Changes to a minibinder against archaeal prefoldin subunit beta

The target is prefoldin subunit beta from Archaea.

Target sequence: MVTEDIRQRLQMVVAELQSSAQQVASVSGQIKELEATLEHLSTQEEDRAVYRQSGPLLLEVSDRGKLSEDIEKTITTLKEHEQRLVVQEETLRTQYDQMVKQFEGS

Starting binder sequence: MSSIMREQRRMIQESAEMIKILEDQLKKMEEEEDDDDDDDDDMVALVKEQLKNAESNLESAVRILEQLRAIFGDVFIKERA

Modelled complex:
């Protein structure tokens, strides 16, 4: 019977929906963390050194403006990714609802 | 900051696992059904779309990881040796 195949696909779609929701939340949290980092960087006094960690080394950042630009670019990339994930989740939800109607109507 | 990098690596792994699952599912569907049943074409198209989404998500996650590594350094490369 085809009913077991539909049930298996429905279970898979539920797992995909749960994973998508977790990824959206993770990306949103990463955006907020980077935005906070950018704010902290902008409020640092100019005579204070800023460091980044590279393995066991703590390396001074020579160009704080470039660091800020790179963080801003990363935030932009994350926001674009978040929007794609939201659209993918909406599409997957619609497909799930259609599959449930087919399952119940048969 | 290291939590962001860990989360991106987790997202990369999840996307790669989803690609594997969807590729296996698509292969089974194509081996079991030929051109005899039109309903299989709709399900194959659905799985193909989800595979395309998973591949796009992997590309985005890798790009984000590379941007984070450029900003903050990345011990990940050194530990793979």
């Amino acid at each position: 019977m085809v009913t077991e195949d539909i049930r298996q696909r429905l279970q898979m779609v539920v797992a995909e929906l749960q994973s998508s929701a977790q990824q959206v939340a993770s990306v949103s949290g990463q955006i907020k963390e980077l935005e906070a980092t950018l704010e902290h960087l902008s409020t640092q006094e100019e005579d204070r050194a800023v460091y980044r960690q590279s393995g066991p080394l703590l390396l001074e950042v020579s160009d704080r403006g470039k660091l800020s630009e790179d963080i801003e670019k990363t935030i932009t990339t994350l926001k674009e990714h978040e929007q794609r994930l939201v659209v993918q989740e909406e599409t997957l939800r619609t497909q799930y609802d259609q599959m449930v109607k087919q399952f119940e109507g048969s | 900051m290291s939590s962001i990098m860990r989360e991106q690596r987790r997202m990369i792994q999840e996307s790669a696992e989803m690609i594997k699952i969807l590729e296996d599912q698509l292969k089974k569907m194509e081996e079991e059904e030929d051109d005899d049943d039109d309903d299989d074409d709709d399900m194959v198209a659905l799985v193909k779309e989800q595979l395309k989404n998973a591949e796009s998500n992997l590309e985005s996650a890798v790009r984000i990881l590379e941007q984070l590594r450029a900003i903050f350094g990345d011990v990940f490369i050194k530990e793979r040796a």

Nothing here was tested at the bench; all structures and effects on binding are computed predictions.

1. The first mutant carries E14A and N57D, and predicted affinity decreases. In binder helix 1, Ala14 gives up a marginal contact with the target's Ser19 and Gln23. In helix 2, Asp57 keeps the asparagine's contacts with target His81 and Gln88 and adds a salt bridge to Arg84. The contacts do not explain the decline, and the starting design remains the baseline.

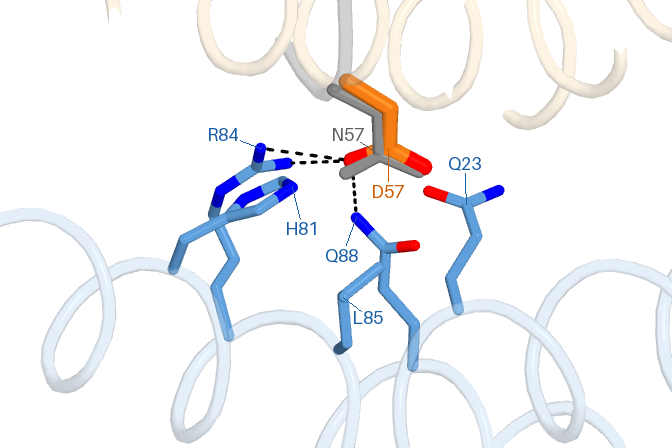
N57D beside target Gln23, His81, Arg84, Leu85 and Gln88, with the old side chain gray, the new one orange and target residues blue. Only one of the repeated predictions is pictured each time, with dashes for its possible hydrogen bonds; the text follows the consensus of the predictions, so the two can differ.

2. With L46F and F72Y, both in helix 2, predicted binding is improved. Phe46 retains the leucine's contact with target Gln95 and also reaches Val13, while binder Val47 now meets target Met12. Tyr72 leaves the target's Leu34 and Ile71 and only grazes strand residues Arg52 to Ser54. Broader nonpolar contact around position 46 may explain the gain, though neither change is isolated. Both enter the baseline.

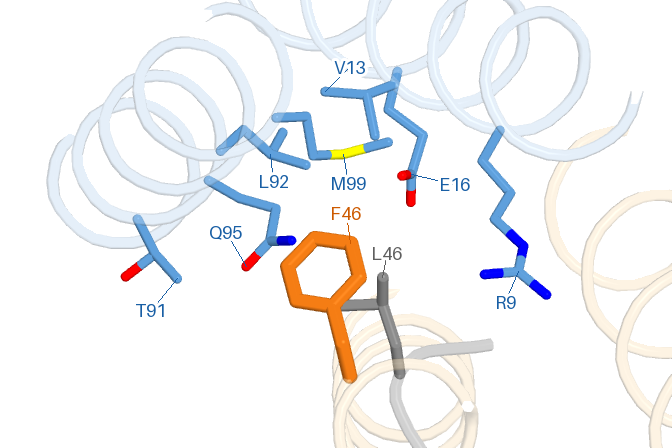
L46F among target Arg9, Val13, Glu16, Thr91, Leu92, Gln95 and Met99.

3. M11F with E55R lowers predicted affinity. In helix 1, Met11 lies against the target's Gln23 and Val27, whereas Phe11 exchanges Val27 for His81. Position 55, in helix 2, has no lasting target contact in either form. A flexible methionine may fit this site better than a rigid ring.

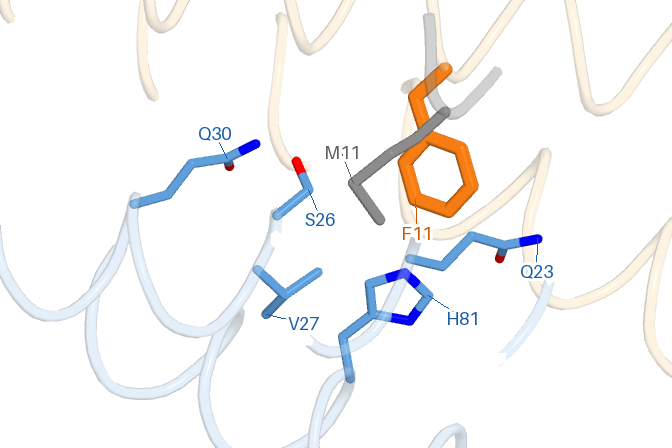
M11F with target Gln23, Ser26, Val27, Gln30 and His81.

4. Pairing F46L with K78R reduces predicted binding. The restored leucine touches target Gln95 but not Val13, and binder Val47 loses target Met12. Position 78, in helix 2, does not engage the target as lysine or arginine, so the smaller side chain at 46 is the likelier cause.

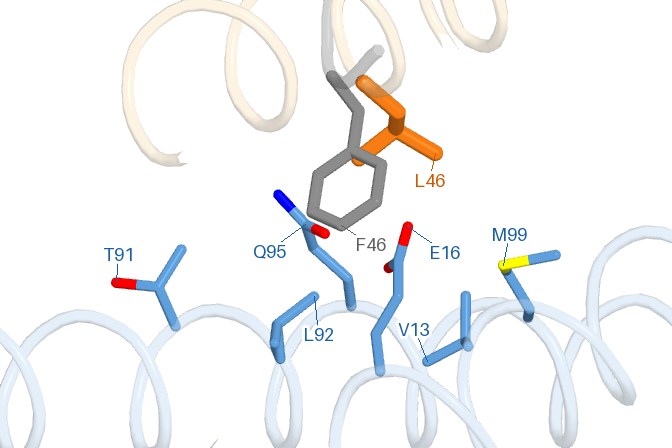
F46L with target Val13, Glu16, Thr91, Leu92, Gln95 and Met99.

5. For E14Y with I64Q, predicted affinity decreases sharply. Tyr14 settles against the target's Gln22 and Gln23, which the glutamate only brushes. In helix 2, Ile64 covers target Thr77, Leu78 and His81; Gln64 loses His81, and binder Asn57 and Gln67 also shed contacts. A polar amide probably suits this largely nonpolar patch poorly, although Tyr14 may share the cost.

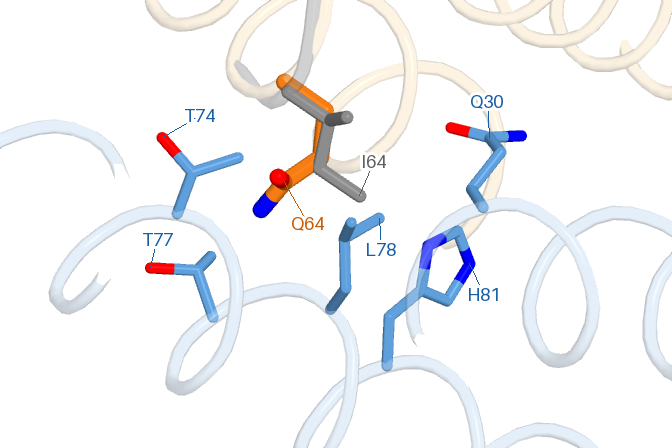
I64Q with target Gln30, Thr74, Thr77, Leu78 and His81.

6. M18F alone, in helix 1, leaves predicted binding reduced. Both side chains rest on target Glu16, so the ring gains no new partner. Farther away, hydrogen bonds disappear between binder Gln67 and the target's Lys73 backbone, and between the binder's Ile71 backbone and target Arg52. The bulkier residue may shift how the binder sits.

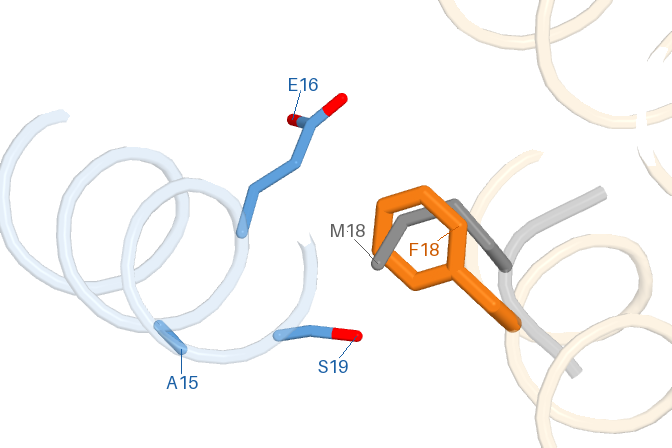
M18F beside target Ala15, Glu16 and Ser19.

7. When F46L is combined with L68Y, predicted binding is essentially unchanged. Leu46 again loses target Val13. In helix 2, Leu68 touches only target Thr74, while Tyr68 also reaches Leu34 and Gln30, hydrogen bonding to the latter. A gain at 68 could be offsetting a loss at 46. The baseline is retained.

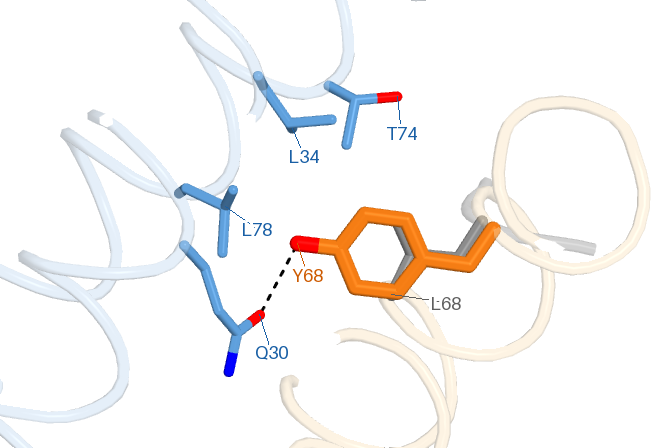
L68Y with target Gln30, Leu34, Thr74 and Leu78.

8. L68I and R80S together make little difference to predicted affinity. Ile68 only skims the target's Gln30 and Thr74, loosening the leucine's contact with Thr74. Position 80, at the end of helix 2, has no stable partner before or after. A snug fit at 68 appears dispensable.

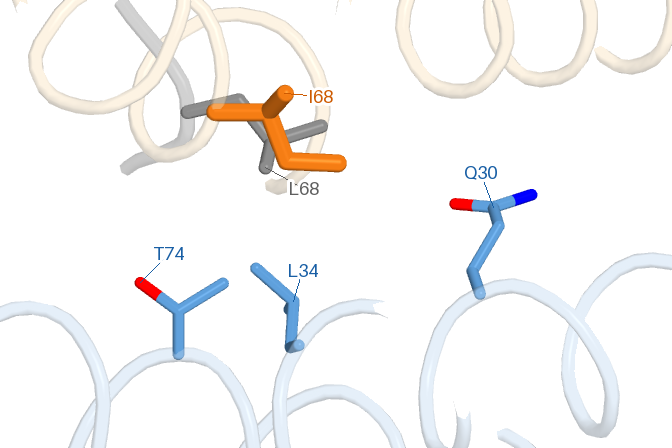
L68I near target Gln30, Leu34 and Thr74.

9. The mutant with I64V and L68I is predicted to bind about as well as the baseline. Val64 keeps target Leu78 but loses Thr77 and His81, while Ile68 stays on Thr74. Since glutamine at 64 retains more of these partners yet belongs to a much poorer mutant, nonpolar character may matter more here than reach.

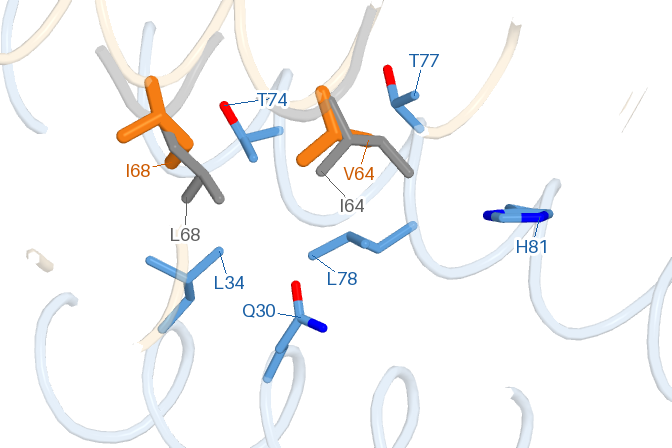
I64V and L68I with target Gln30, Leu34, Thr74, Thr77, Leu78 and His81.

10. After R10Y and E79K, predicted affinity holds steady. In helix 1, Tyr10 forms a hydrogen bond to target Gln22, where the arginine has no consistent contact. Position 79, in helix 2, stays unengaged with either charge. The new bond may be too exposed to water to add much.

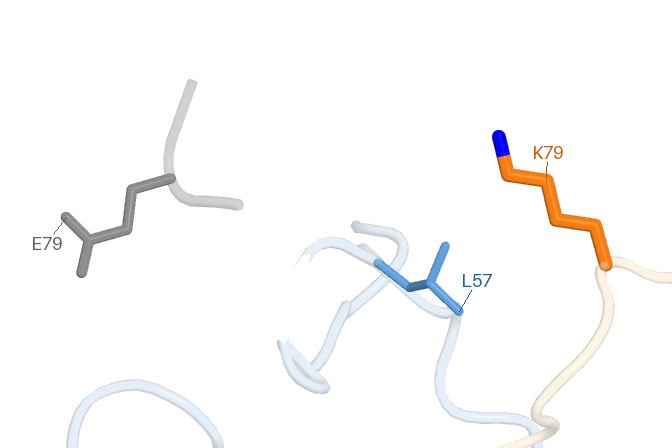
E79K and target Leu57, with the old binder superimposed on the new pose.

11. D39S with L68I leaves predicted binding much as it was. Neither aspartate nor serine at 39, early in helix 2, holds a target contact, and Ile68 only just reaches target Thr74. The bond from binder Gln67 to the target's Lys73 backbone is lost, as in the other Ile68 mutants, which suggests it contributes little.

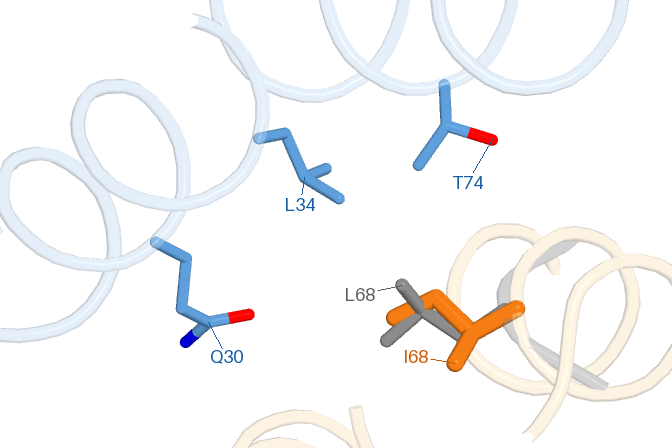
L68I alongside target Gln30, Leu34 and Thr74.

12. Introducing Q50E and N57T in helix 2 decreases predicted affinity. Glu50 keeps the glutamine's contacts with target Glu16 and Leu92 and gains a hydrogen bond to Gln88, but puts a negative charge beside Glu16. Thr57 loses the asparagine's bond to Gln88 and most of its contact with His81. Repulsion, the poorer fit at 57, or both could be responsible.

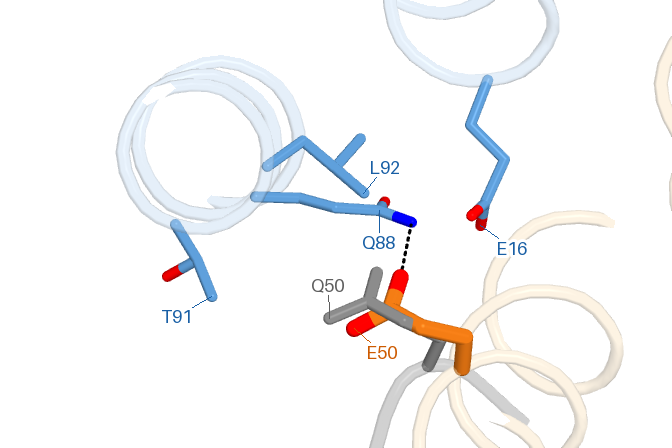
Q50E with target Glu16, Gln88, Thr91 and Leu92.

13. With the single change S60D, in helix 2, predicted affinity increases. Ser60 lies against target His81 and hydrogen bonds to Arg84. Asp60 stays on His81, adds a hydrogen bond to it and forms a salt bridge with Arg84. The carboxylate appears well placed to complement both side chains, and this mutant becomes the baseline.

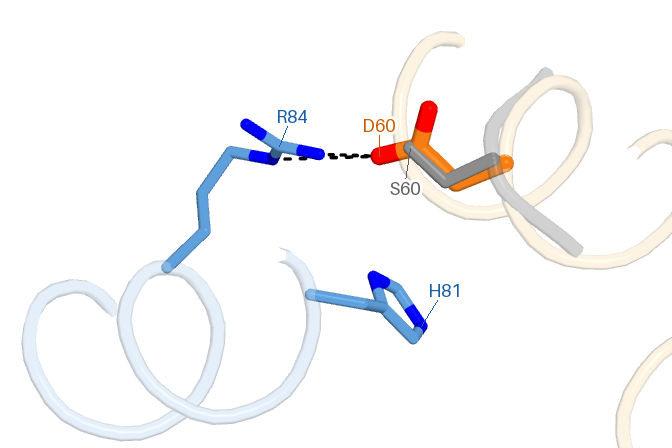
S60D with target His81 and Arg84.

14. M43R plus N57W greatly reduces predicted binding. In helix 2, Met43 touches the target's Arg9 and Met99. Arg43 loses Met99 and pairs with Asp5, but brings positive charge close to Arg9, whose salt bridge to binder Asp40 disappears. Trp57 lies on target His81 and Leu85 without the hydrogen bond to Gln88. Either change could account for the loss.

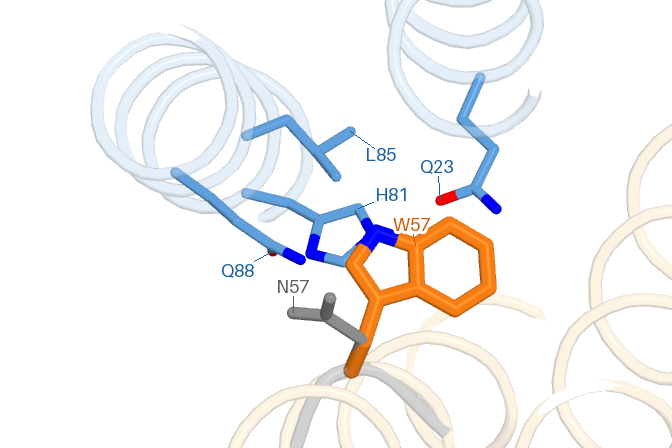
N57W with target Gln23, His81, Leu85 and Gln88.

15. D60A on its own decreases predicted affinity. Alanine still touches target His81 but can neither hydrogen bond to it nor pair with Arg84. Together with mutant 13, this suggests that the aspartate's value lies in its polar interactions.

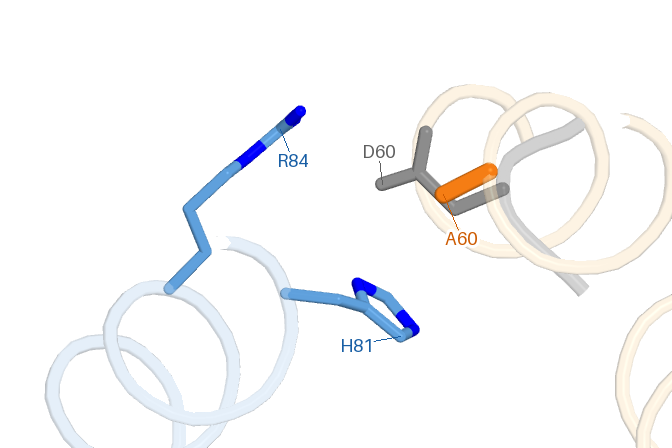
D60A with target His81 and Arg84.

16. Under L22F and F46L, predicted binding falls steeply. In helix 1, Leu22 rests on target Met12, whereas Phe22 moves to Glu16, trading a nonpolar partner for a charged one. Position 46 touches target Gln95 in both forms, and the salt bridge from binder Asp40 to target Arg9 is lost. The drop exceeds those of the earlier F46L mutants, hinting that Phe22 contributes.

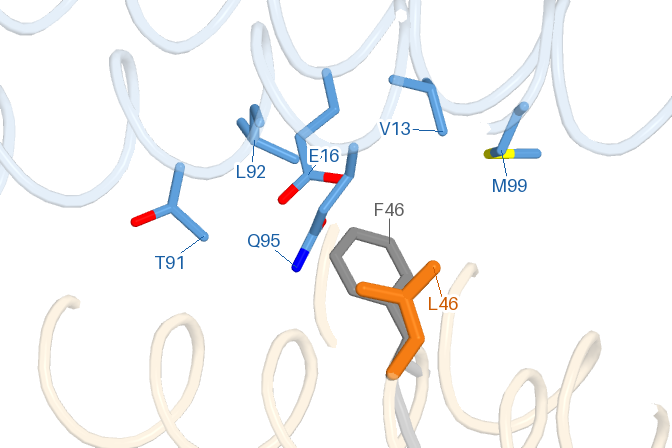
F46L among target Val13, Glu16, Thr91, Leu92, Gln95 and Met99.

17. N57E with Y72R brings a large decrease in predicted affinity. Glu57 lies against the target's His81 and Leu85 but lacks the asparagine's bond to Gln88. Arg72 gives up the tyrosine's contact with target Leu34 in this baseline and approaches Arg52, another positive charge. The missing bond and the repulsion are both plausible causes.

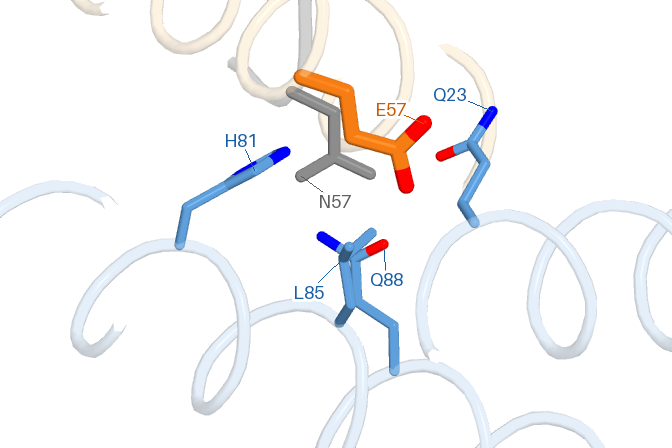
N57E with target Gln23, His81, Leu85 and Gln88.

18. Combining Q8I and S15T in helix 1 improves predicted binding. Ile8 loses the glutamine's hydrogen bond to target Gln30 and scarcely touches it, while Thr15 preserves the serine's bond to Gln23. Both new side chains add nonpolar bulk, but the contacts offer no clear reason for the gain. Both changes are carried forward.

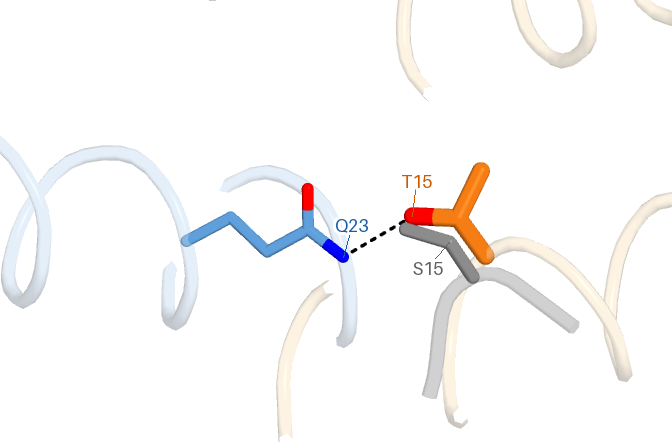
S15T beside target Gln23.

Mutant 18 is the best design overall. It differs from the start by Q8I, S15T, L46F, S60D and F72Y, with much higher predicted affinity and a confidently modelled interface.

Final binder sequence: MSSIMREIRRMIQETAEMIKILEDQLKKMEEEEDDDDDDDDDMVAFVKEQLKNAESNLEDAVRILEQLRAIYGDVFIKERA

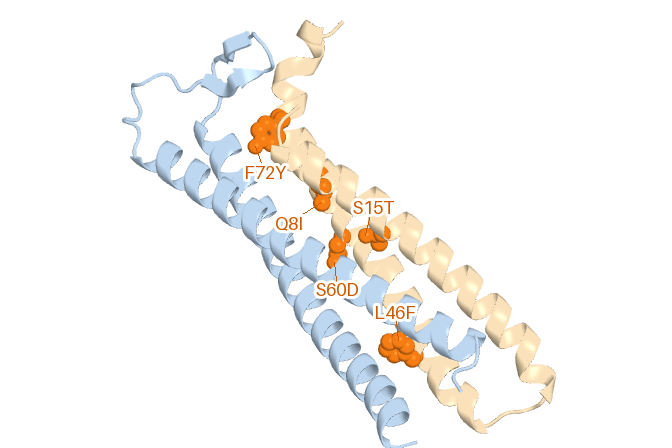
The final complex, with the target pale blue, the binder pale orange and side chains that differ from the start as orange spheres.

The predictions favor a binder whose helix 2 complements the target's His81, Arg84 and Gln88. Aspartate at 60 has the clearest support, since both serine and alanine give lower predicted affinity. Asparagine is preferred at 57, where it touches His81 and hydrogen bonds to Gln88; every replacement belongs to a poorer mutant, though always alongside another change.

Elsewhere the models favor nonpolar side chains of suitable shape: isoleucine or valine at 64 against target Leu78, phenylalanine at 46 by Gln95, leucine at 22 on Met12, and methionine at 11 and 18 against Val27 and Glu16, respectively. Ile8 and Thr15 are supported only as a pair, and Tyr72 only together with Phe46. Position 68 tolerates some variation, and positions 10, 39, 79 and 80 seem to matter little.

The predictions argue against phenylalanine at 18, and less certainly at 11 and 22, and against a polar residue at 64. They also discourage like charges near the target's Arg9, Glu16 and Arg52, as introduced from binder positions 43, 50 and 72.